The target is PTS Gat IIA from Lactobacillus, or possibly one domain of it: MKNRILVSEAKNETLNSYQDAIKVTGQQFINEKMILPQYVDACIDREKEYPTGLELKNDMGIAIPHGNQKFVKESGISFLRLSQPVNFGLMSDATKQVSCKFVFNLALFEGEQQLNMLRQLMGLFRDEKFIDFISKSDLNSIQKFLTQKLVF

The starting design is a 70-residue helical minibinder: EEDEDEKEFEIMMFMFFVKHAAWLLKDGGMDKESLLEDLEEFAEEFFDEDDDEDIEEILEIFEEFIEEAQ

The two are predicted to dock like this:
Amino acid sequence: MKNRILVSEAKNETLNSYQDAIKVTGQQFINEKMILPQYVDACIDREKEYPTGLELKNDMGIAIPHGNQKFVKESGISFLRLSQPVNFGLMSDATKQVSCKFVFNLALFEGEQQLNMLRQLMGLFRDEKFIDFISKSDLNSIQKFLTQKLVF
Amino acid sequence: EEDEDEKEFEIMMFMFFVKHAAWLLKDGGMDKESLLEDLEEFAEEFFDEDDDEDIEEILEIFEEFIEEAQ
């Protein structure tokens, strides 16, 4: 059965940029043949124009990059946890940056599906228990939780 | 004071949701009426009646943005 939630972690490596984080999360979609080749660049281009960095309490950040739906073959989320945060533009003010420890790359086939998923994630992100969970838990536990909790 | 920080977070998320909805309309992914229903439903889920003025201002910005974007 194909996983719609993909997970990864960068423990001791520093990514240089938000573009690198989008490439890492996008590579997981490529490995599972869920996206067309143009998705990653489209995702980076969109992030530059419409940044998705979100500042949480305790100075942690989350980014929710997403590319054009026309380059998505199968819907999924590619989660990345970073030991060394990466700066994304702040979603409310592109002239500012936020240090993001978590990246949720959203490859969603339909537009209504994108809004529905953003809504679900916003509910999770405001829950400090969820943030603590993804900070401390092993990747398999995170994958199982998100697979069970999120509805595509 | 804690409530103010949480409202700032939720307002920021709503602004992002609004911007993304405008993008979907521009690209032809959804129609305007469906987007407005989703925005209202989002607002009801994350805000209460004390936030009505802020939500109405944000929805007015959305409508202006849609008219400019065509």

The target's site has a greasy floor, including Leu54, Ile64, Leu115, Leu118 and Met122, bordered by polar His66 and charged Arg46, Glu112, Arg119 and Arg126. The binder covers it with its first two helices and the loop between them.

All structures and outcomes here are computed, not measured in an assay. Each variant is built on the running best and is carried forward only if it improves on it. Substituted residues are always the binder's, and the partners they touch are the target's.

## Positions 2 and 13

Glu2 has no steady partner, while Met13, in the first helix, rests on Leu54 and Met122. Should p.Glu2Trp/p.Met13Trp be avoided?

Not necessarily: it is predicted to be neutral, so the starting design stays. Trp2 grazes Arg126, and Trp13 extends to Ile64 and Phe125, but the binder's Phe46 loses Gly123. The wider reach brings no net benefit.

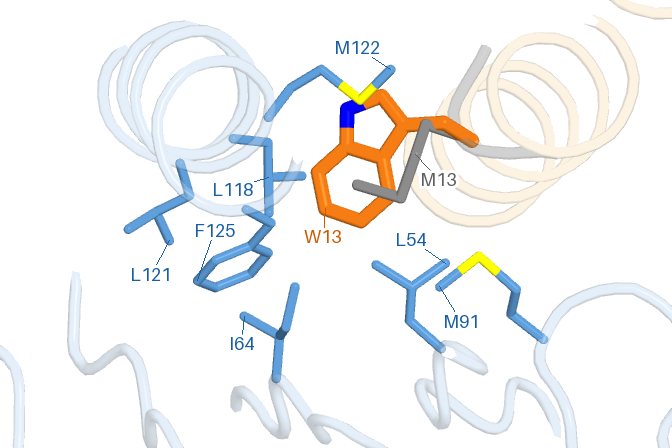
p.Met13Trp near the target's Leu54, Ile64, Met122 and Phe125, with the old side chain gray, the new one orange and target residues blue. Dashes in these pictures mark polar contacts in a single prediction; a bond that most other predictions lack is treated as absent in the text.

## Positions 17 and 46

Phe17, in the first helix, covers Leu115, Leu118 and Met122. Phe46, in the second, meets Met122, Gly123 and Arg126. Is it correct to say that p.Phe17Met/p.Phe46Tyr outperforms the running best?

No, predicted performance is on par. Met17 touches Leu118 and Arg119, and Tyr46 lets go of Gly123. A new salt bridge from the binder's Asp27 to the target's Arg46 may offset the lost packing.

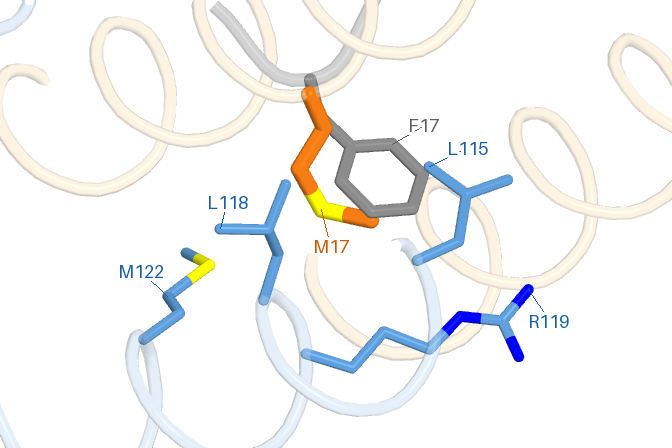
p.Phe17Met beside the target's Leu115, Leu118, Arg119 and Met122.

## Positions 13 and 28

Met13 still rests on Leu54 and Met122, and Gly28, late in the first helix, has no steady partner. Is predicted binding better after p.Met13Phe/p.Gly28Gln, or not?

Better, yes, and this becomes the running best. Phe13 adds Ile64, Leu118 and Phe125, while Gln28 brushes Asn68 and Gln69. A phenyl ring may fit this hollow better than tryptophan, which lacks the Leu118 contact. Glutamine also favors a helix more than glycine does, so either substitution could contribute.

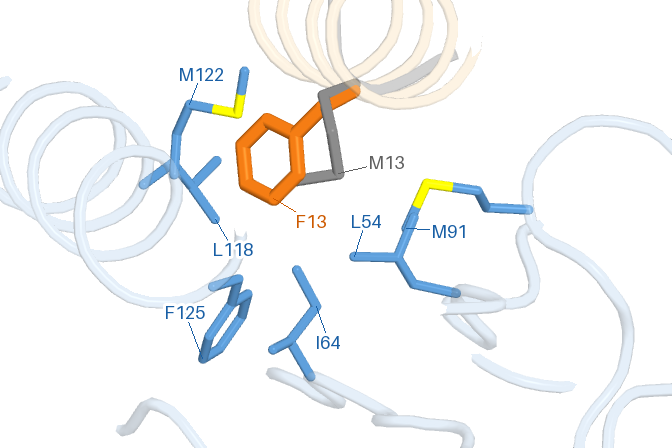
p.Met13Phe among the target's Leu54, Ile64, Leu118, Met122 and Phe125.

## Positions 12 and 30

Met12, in the first helix, now lies against Met91 and Ser92, and the loop's Met30 against Gly111 and Glu112. Is p.Met12Val/p.Met30Phe a predicted gain, loss or wash?

A loss. Both new residues keep the same partners, so contacts do not explain it. Valine's branching close to the backbone may suit the helix poorly.

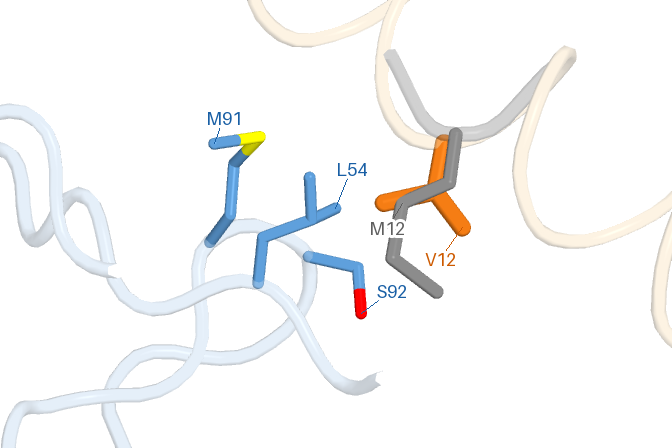
p.Met12Val near the target's Leu54, Met91 and Ser92.

## Positions 12, 20 and 38

Met12 meets Met91 and Ser92. His20, in the first helix, hydrogen-bonds to Arg46, His66 and Gln114 and touches Leu118. Asp38, in the second, touches Leu115 and sits near the similarly charged Glu112. Does p.Met12Lys/p.His20Asp/p.Asp38Lys give better affinity than the running best has?

Yes, far better predicted affinity, and all three substitutions are carried forward. Asp20 forms a salt bridge with Arg46 and keeps the hydrogen bonds to His66 and Gln114. Lys38 lies along Glu112 and Leu115 and hydrogen-bonds to Asn116, although it nears positive Arg119. Lys12 only skims Met91. Better charge matching is the likely reason, but no single substitution can take the credit.

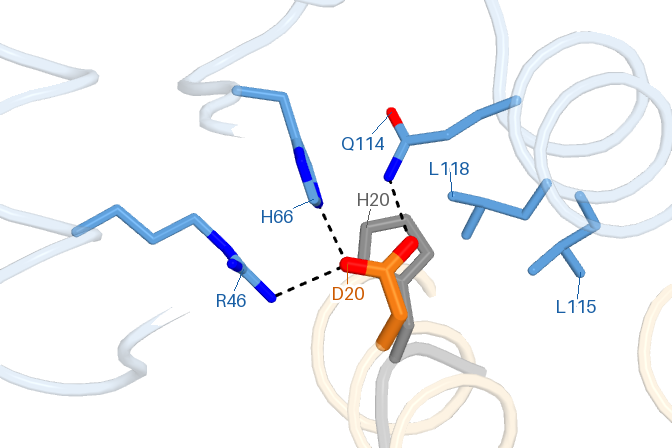
p.His20Asp beside the target's Arg46, His66 and Gln114.

## Positions 17 and 45

Phe17 covers Leu115 and Leu118, and Glu45, in the second helix, forms a salt bridge with Arg119. Should p.Phe17Leu/p.Glu45Leu be avoided?

Yes, predicted binding drops sharply. Leu17 keeps only Leu118, and Leu45 hardly reaches Arg119. The binder's Ala21 also loses Leu115. Thinner hydrophobic cover and the missing charge pair probably both matter.

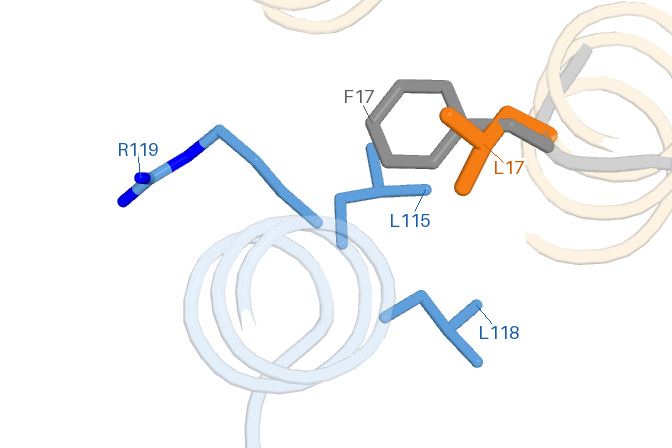
p.Phe17Leu near the target's Leu115, Leu118 and Arg119.

## Positions 17 and 30

Phe17 sits on Leu115 and Leu118, while Met30 now spans Gly111, Glu112 and Leu115. Is it fair to say that p.Phe17Met/p.Met30Phe outperforms the running best?

No, it is predicted to underperform by a wide margin. Met17 shifts toward Arg119, both positions lose Leu115, and the binder's Gln28 loses its hydrogen bond to the Gln69 backbone. Met17 is tolerated alongside Tyr46 in the starting design, so the cost may come from Phe30, from the combination or from the changed surroundings.

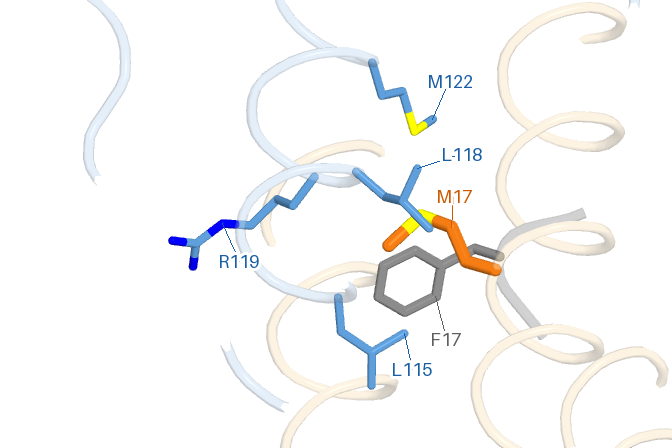
p.Phe17Met by the target's Leu115, Leu118, Arg119 and Met122.

## Positions 10 and 38

Glu10, in the first helix, touches Met122 and forms a salt bridge with Arg126. Lys38 meets Glu112, Leu115 and Asn116. Is predicted binding better after p.Glu10Asn/p.Lys38His, or not?

It is worse. Asn10 keeps only Met122, and His38 hydrogen-bonds to Glu112 but loses Asn116. The binder's Glu6 picks up Arg126, apparently without making up for the shorter, largely uncharged replacements.

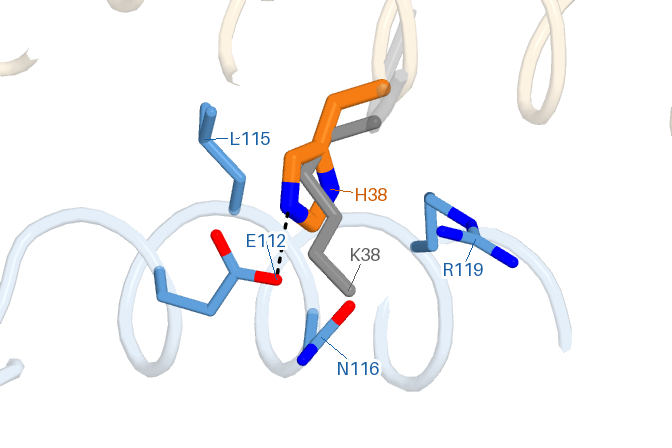
p.Lys38His beside the target's Glu112, Leu115, Asn116 and Arg119.

## Positions 10, 17 and 35

Glu10 pairs with Arg126, Phe17 covers Leu115 and Leu118, and Leu35, in the second helix, just grazes Leu115. Is p.Glu10Arg/p.Phe17Ile/p.Leu35Phe a gain, a loss or a wash?

A large predicted loss. Arg10 puts positive charge beside Arg126, and Ile17 keeps only Leu118. Phe35 settles against Leu115, but that seems too little to offset the repulsion and the missing ring at 17.

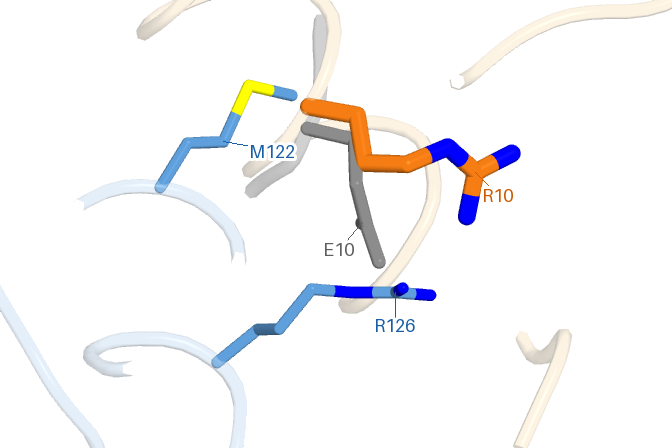
p.Glu10Arg next to the target's Met122 and Arg126.

## Positions 34 and 35

In the second helix, Ser34 hydrogen-bonds to Glu112 and Leu35 grazes Leu115. Does p.Ser34Ile/p.Leu35Ala give better affinity than the running best has?

Yes, predicted affinity improves, and this becomes the running best. Ile34 leans on Glu112 without the hydrogen bond, Ala35 still grazes Leu115, and the binder's Lys38 gains a salt bridge with Glu112. The pair may free that glutamate for a more favorable, charged partner.

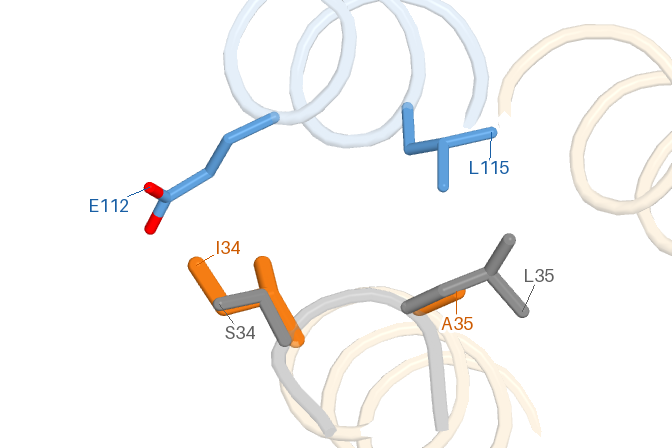
p.Ser34Ile/p.Leu35Ala near the target's Glu112 and Leu115.

## Positions 45 and 46

Glu45 pairs with Arg119, and Phe46 spreads over Arg119, Met122, Gly123 and Arg126. Should p.Glu45Ser/p.Phe46Leu be avoided?

Yes, predicted binding drops. Ser45 loses the salt bridge, and Leu46 retains only a faint contact with Met122. Both smaller side chains probably fall short of the target helix.

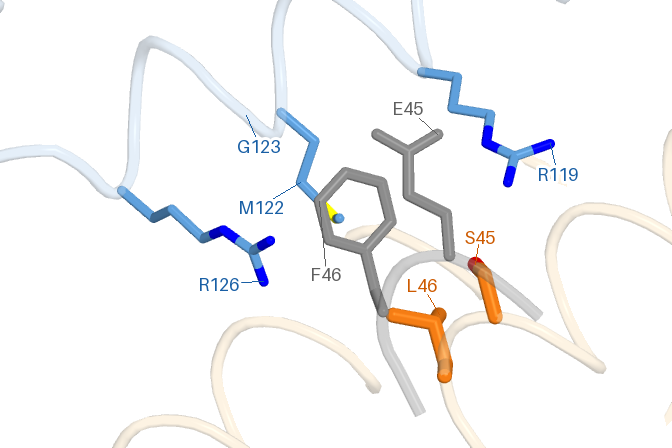
p.Glu45Ser/p.Phe46Leu opposite the target's Arg119, Met122, Gly123 and Arg126.

## Positions 10 and 24

Glu10 meets Met122 and Arg126, while Leu24, in the first helix, nestles against Gly111, Gln114 and Leu115. Is it correct to say that p.Glu10Asp/p.Leu24Ile outperforms the running best?

No, it is predicted to underperform. Asp10 keeps the salt bridge and Ile24 keeps its partners, so their contacts explain little. The binder's Phe13 loses Leu118 and its Gln28 loses Asn68, suggesting that the altered shapes nudge the helix.

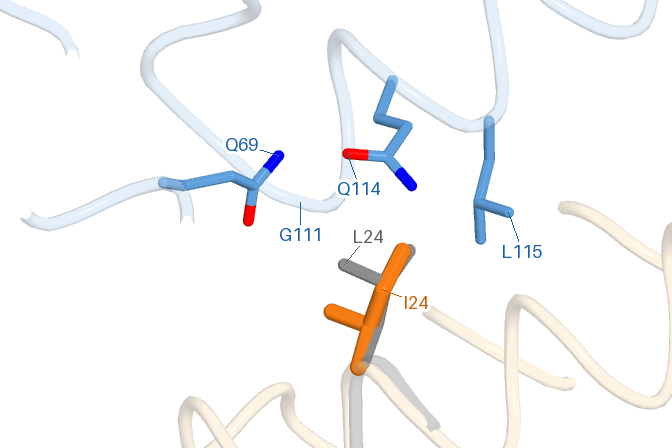
p.Leu24Ile among the target's Gln69, Gly111, Gln114 and Leu115.

## Positions 30 and 53

Met30 spans Gly111, Glu112 and Leu115, and Glu53, in the third helix, has no steady partner. Is predicted binding better after p.Met30Leu/p.Glu53Asp, or not?

It is about the same, so neither substitution is kept. Leu30 touches only Gly111, and Asp53 stays clear of the target. Methionine's extra reach appears dispensable.

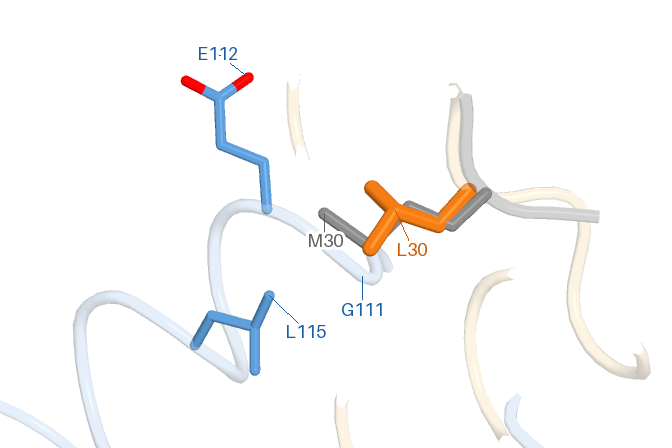
p.Met30Leu near the target's Gly111, Glu112 and Leu115.

## Positions 5 and 30

Asp5, early in the first helix, has no steady partner, and Met30 still meets Gly111, Glu112 and Leu115. Is p.Asp5Glu/p.Met30Leu a gain, a loss or a wash?

A predicted wash. Glu5 finds no partner, and Leu30 again keeps only Gly111. The repeat suggests that leucine is tolerated here, and that losing Leu115 does not by itself explain how Phe30 fares.

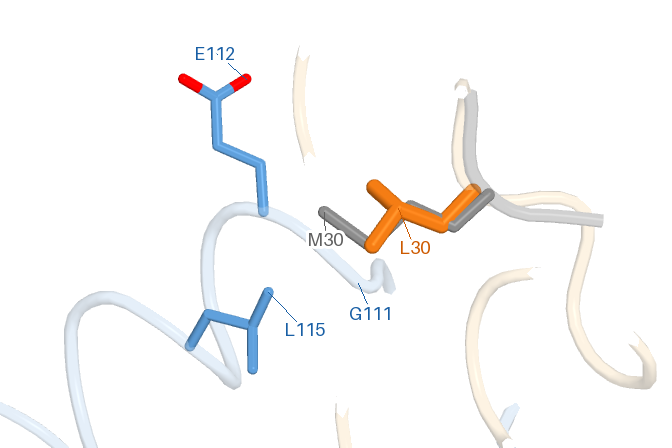
p.Met30Leu with the target's Gly111, Glu112 and Leu115.

## Positions 56 and 61

Glu56 and Ile61, both in the third helix, make no steady contact with the target. Does p.Glu56Gln/p.Ile61Val give better affinity than the running best has?

No, predicted affinity is about equal. Neither replacement reaches the target, which probably explains why these mild changes matter so little.

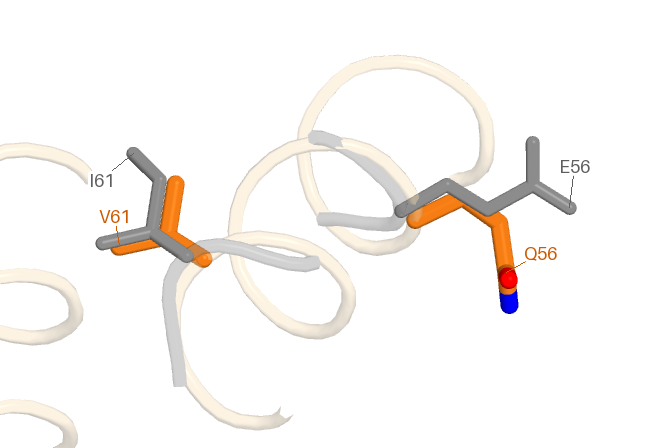
p.Glu56Gln/p.Ile61Val, with no target residue close enough to be drawn.

## Positions 20 and 30

Asp20 engages Arg46, His66, Gln114 and Leu118, while Met30 covers Gly111, Glu112 and Leu115. Should p.Asp20Glu/p.Met30Gly be avoided?

Yes, predicted binding falls. Glu20 preserves aspartate's interactions, whereas Gly30 loses steady contact altogether. A bare, more flexible loop is the likelier cause, though the longer acid could also fit less well.

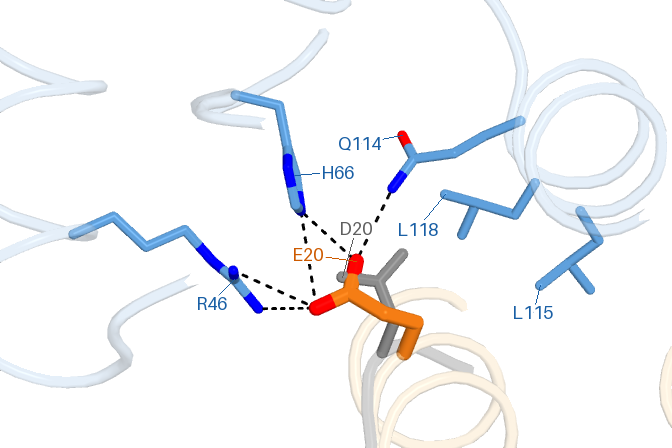
p.Asp20Glu beside the target's Arg46, His66 and Gln114.

## What the target wants

The overall best carries p.Met12Lys/p.Met13Phe/p.His20Asp/p.Gly28Gln/p.Ser34Ile/p.Leu35Ala/p.Asp38Lys. Its interface is confidently modelled, and it is predicted to bind far better than the starting design.

Its sequence is: EEDEDEKEFEIKFFMFFVKDAAWLLKDQGMDKEIALEKLEEFAEEFFDEDDDEDIEEILEIFEEFIEEAQ

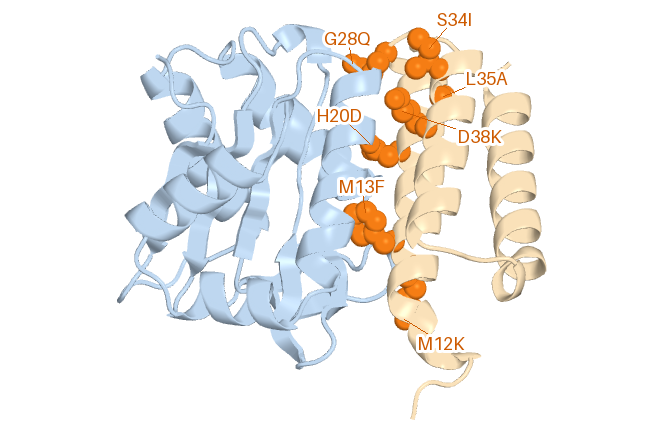
The final complex, with the target pale blue, the binder pale orange and side chains that differ from the start as orange spheres.

The predictions favor an aromatic face over the target's greasy floor. The binder's Phe13 and Phe17 sit at its center, flanked by Phe9, Phe16, Phe42 and Phe46, although 9, 16 and 42 are never varied. Leu24 and a medium-sized hydrophobic residue at 30, methionine or leucine, cover the end near the target's Gly111.

Around that face, they favor complementary charges: binder Asp20 for the target's Arg46, Glu10 for Arg126, Glu41 and Glu45 for Arg119, and Lys38 for Glu112. Ile34 and Ala35 together accompany that last salt bridge, and Gln28 offers a hydrogen bond to the backbone of the target's Gln69.

They disfavor variants that put leucine or isoleucine at binder position 17, leucine at 46, or phenylalanine or glycine at 30. The same goes for those that remove the acid at 45 or that shorten, neutralize or reverse the one at 10. Because these substitutions all come with others, their individual costs remain inferences.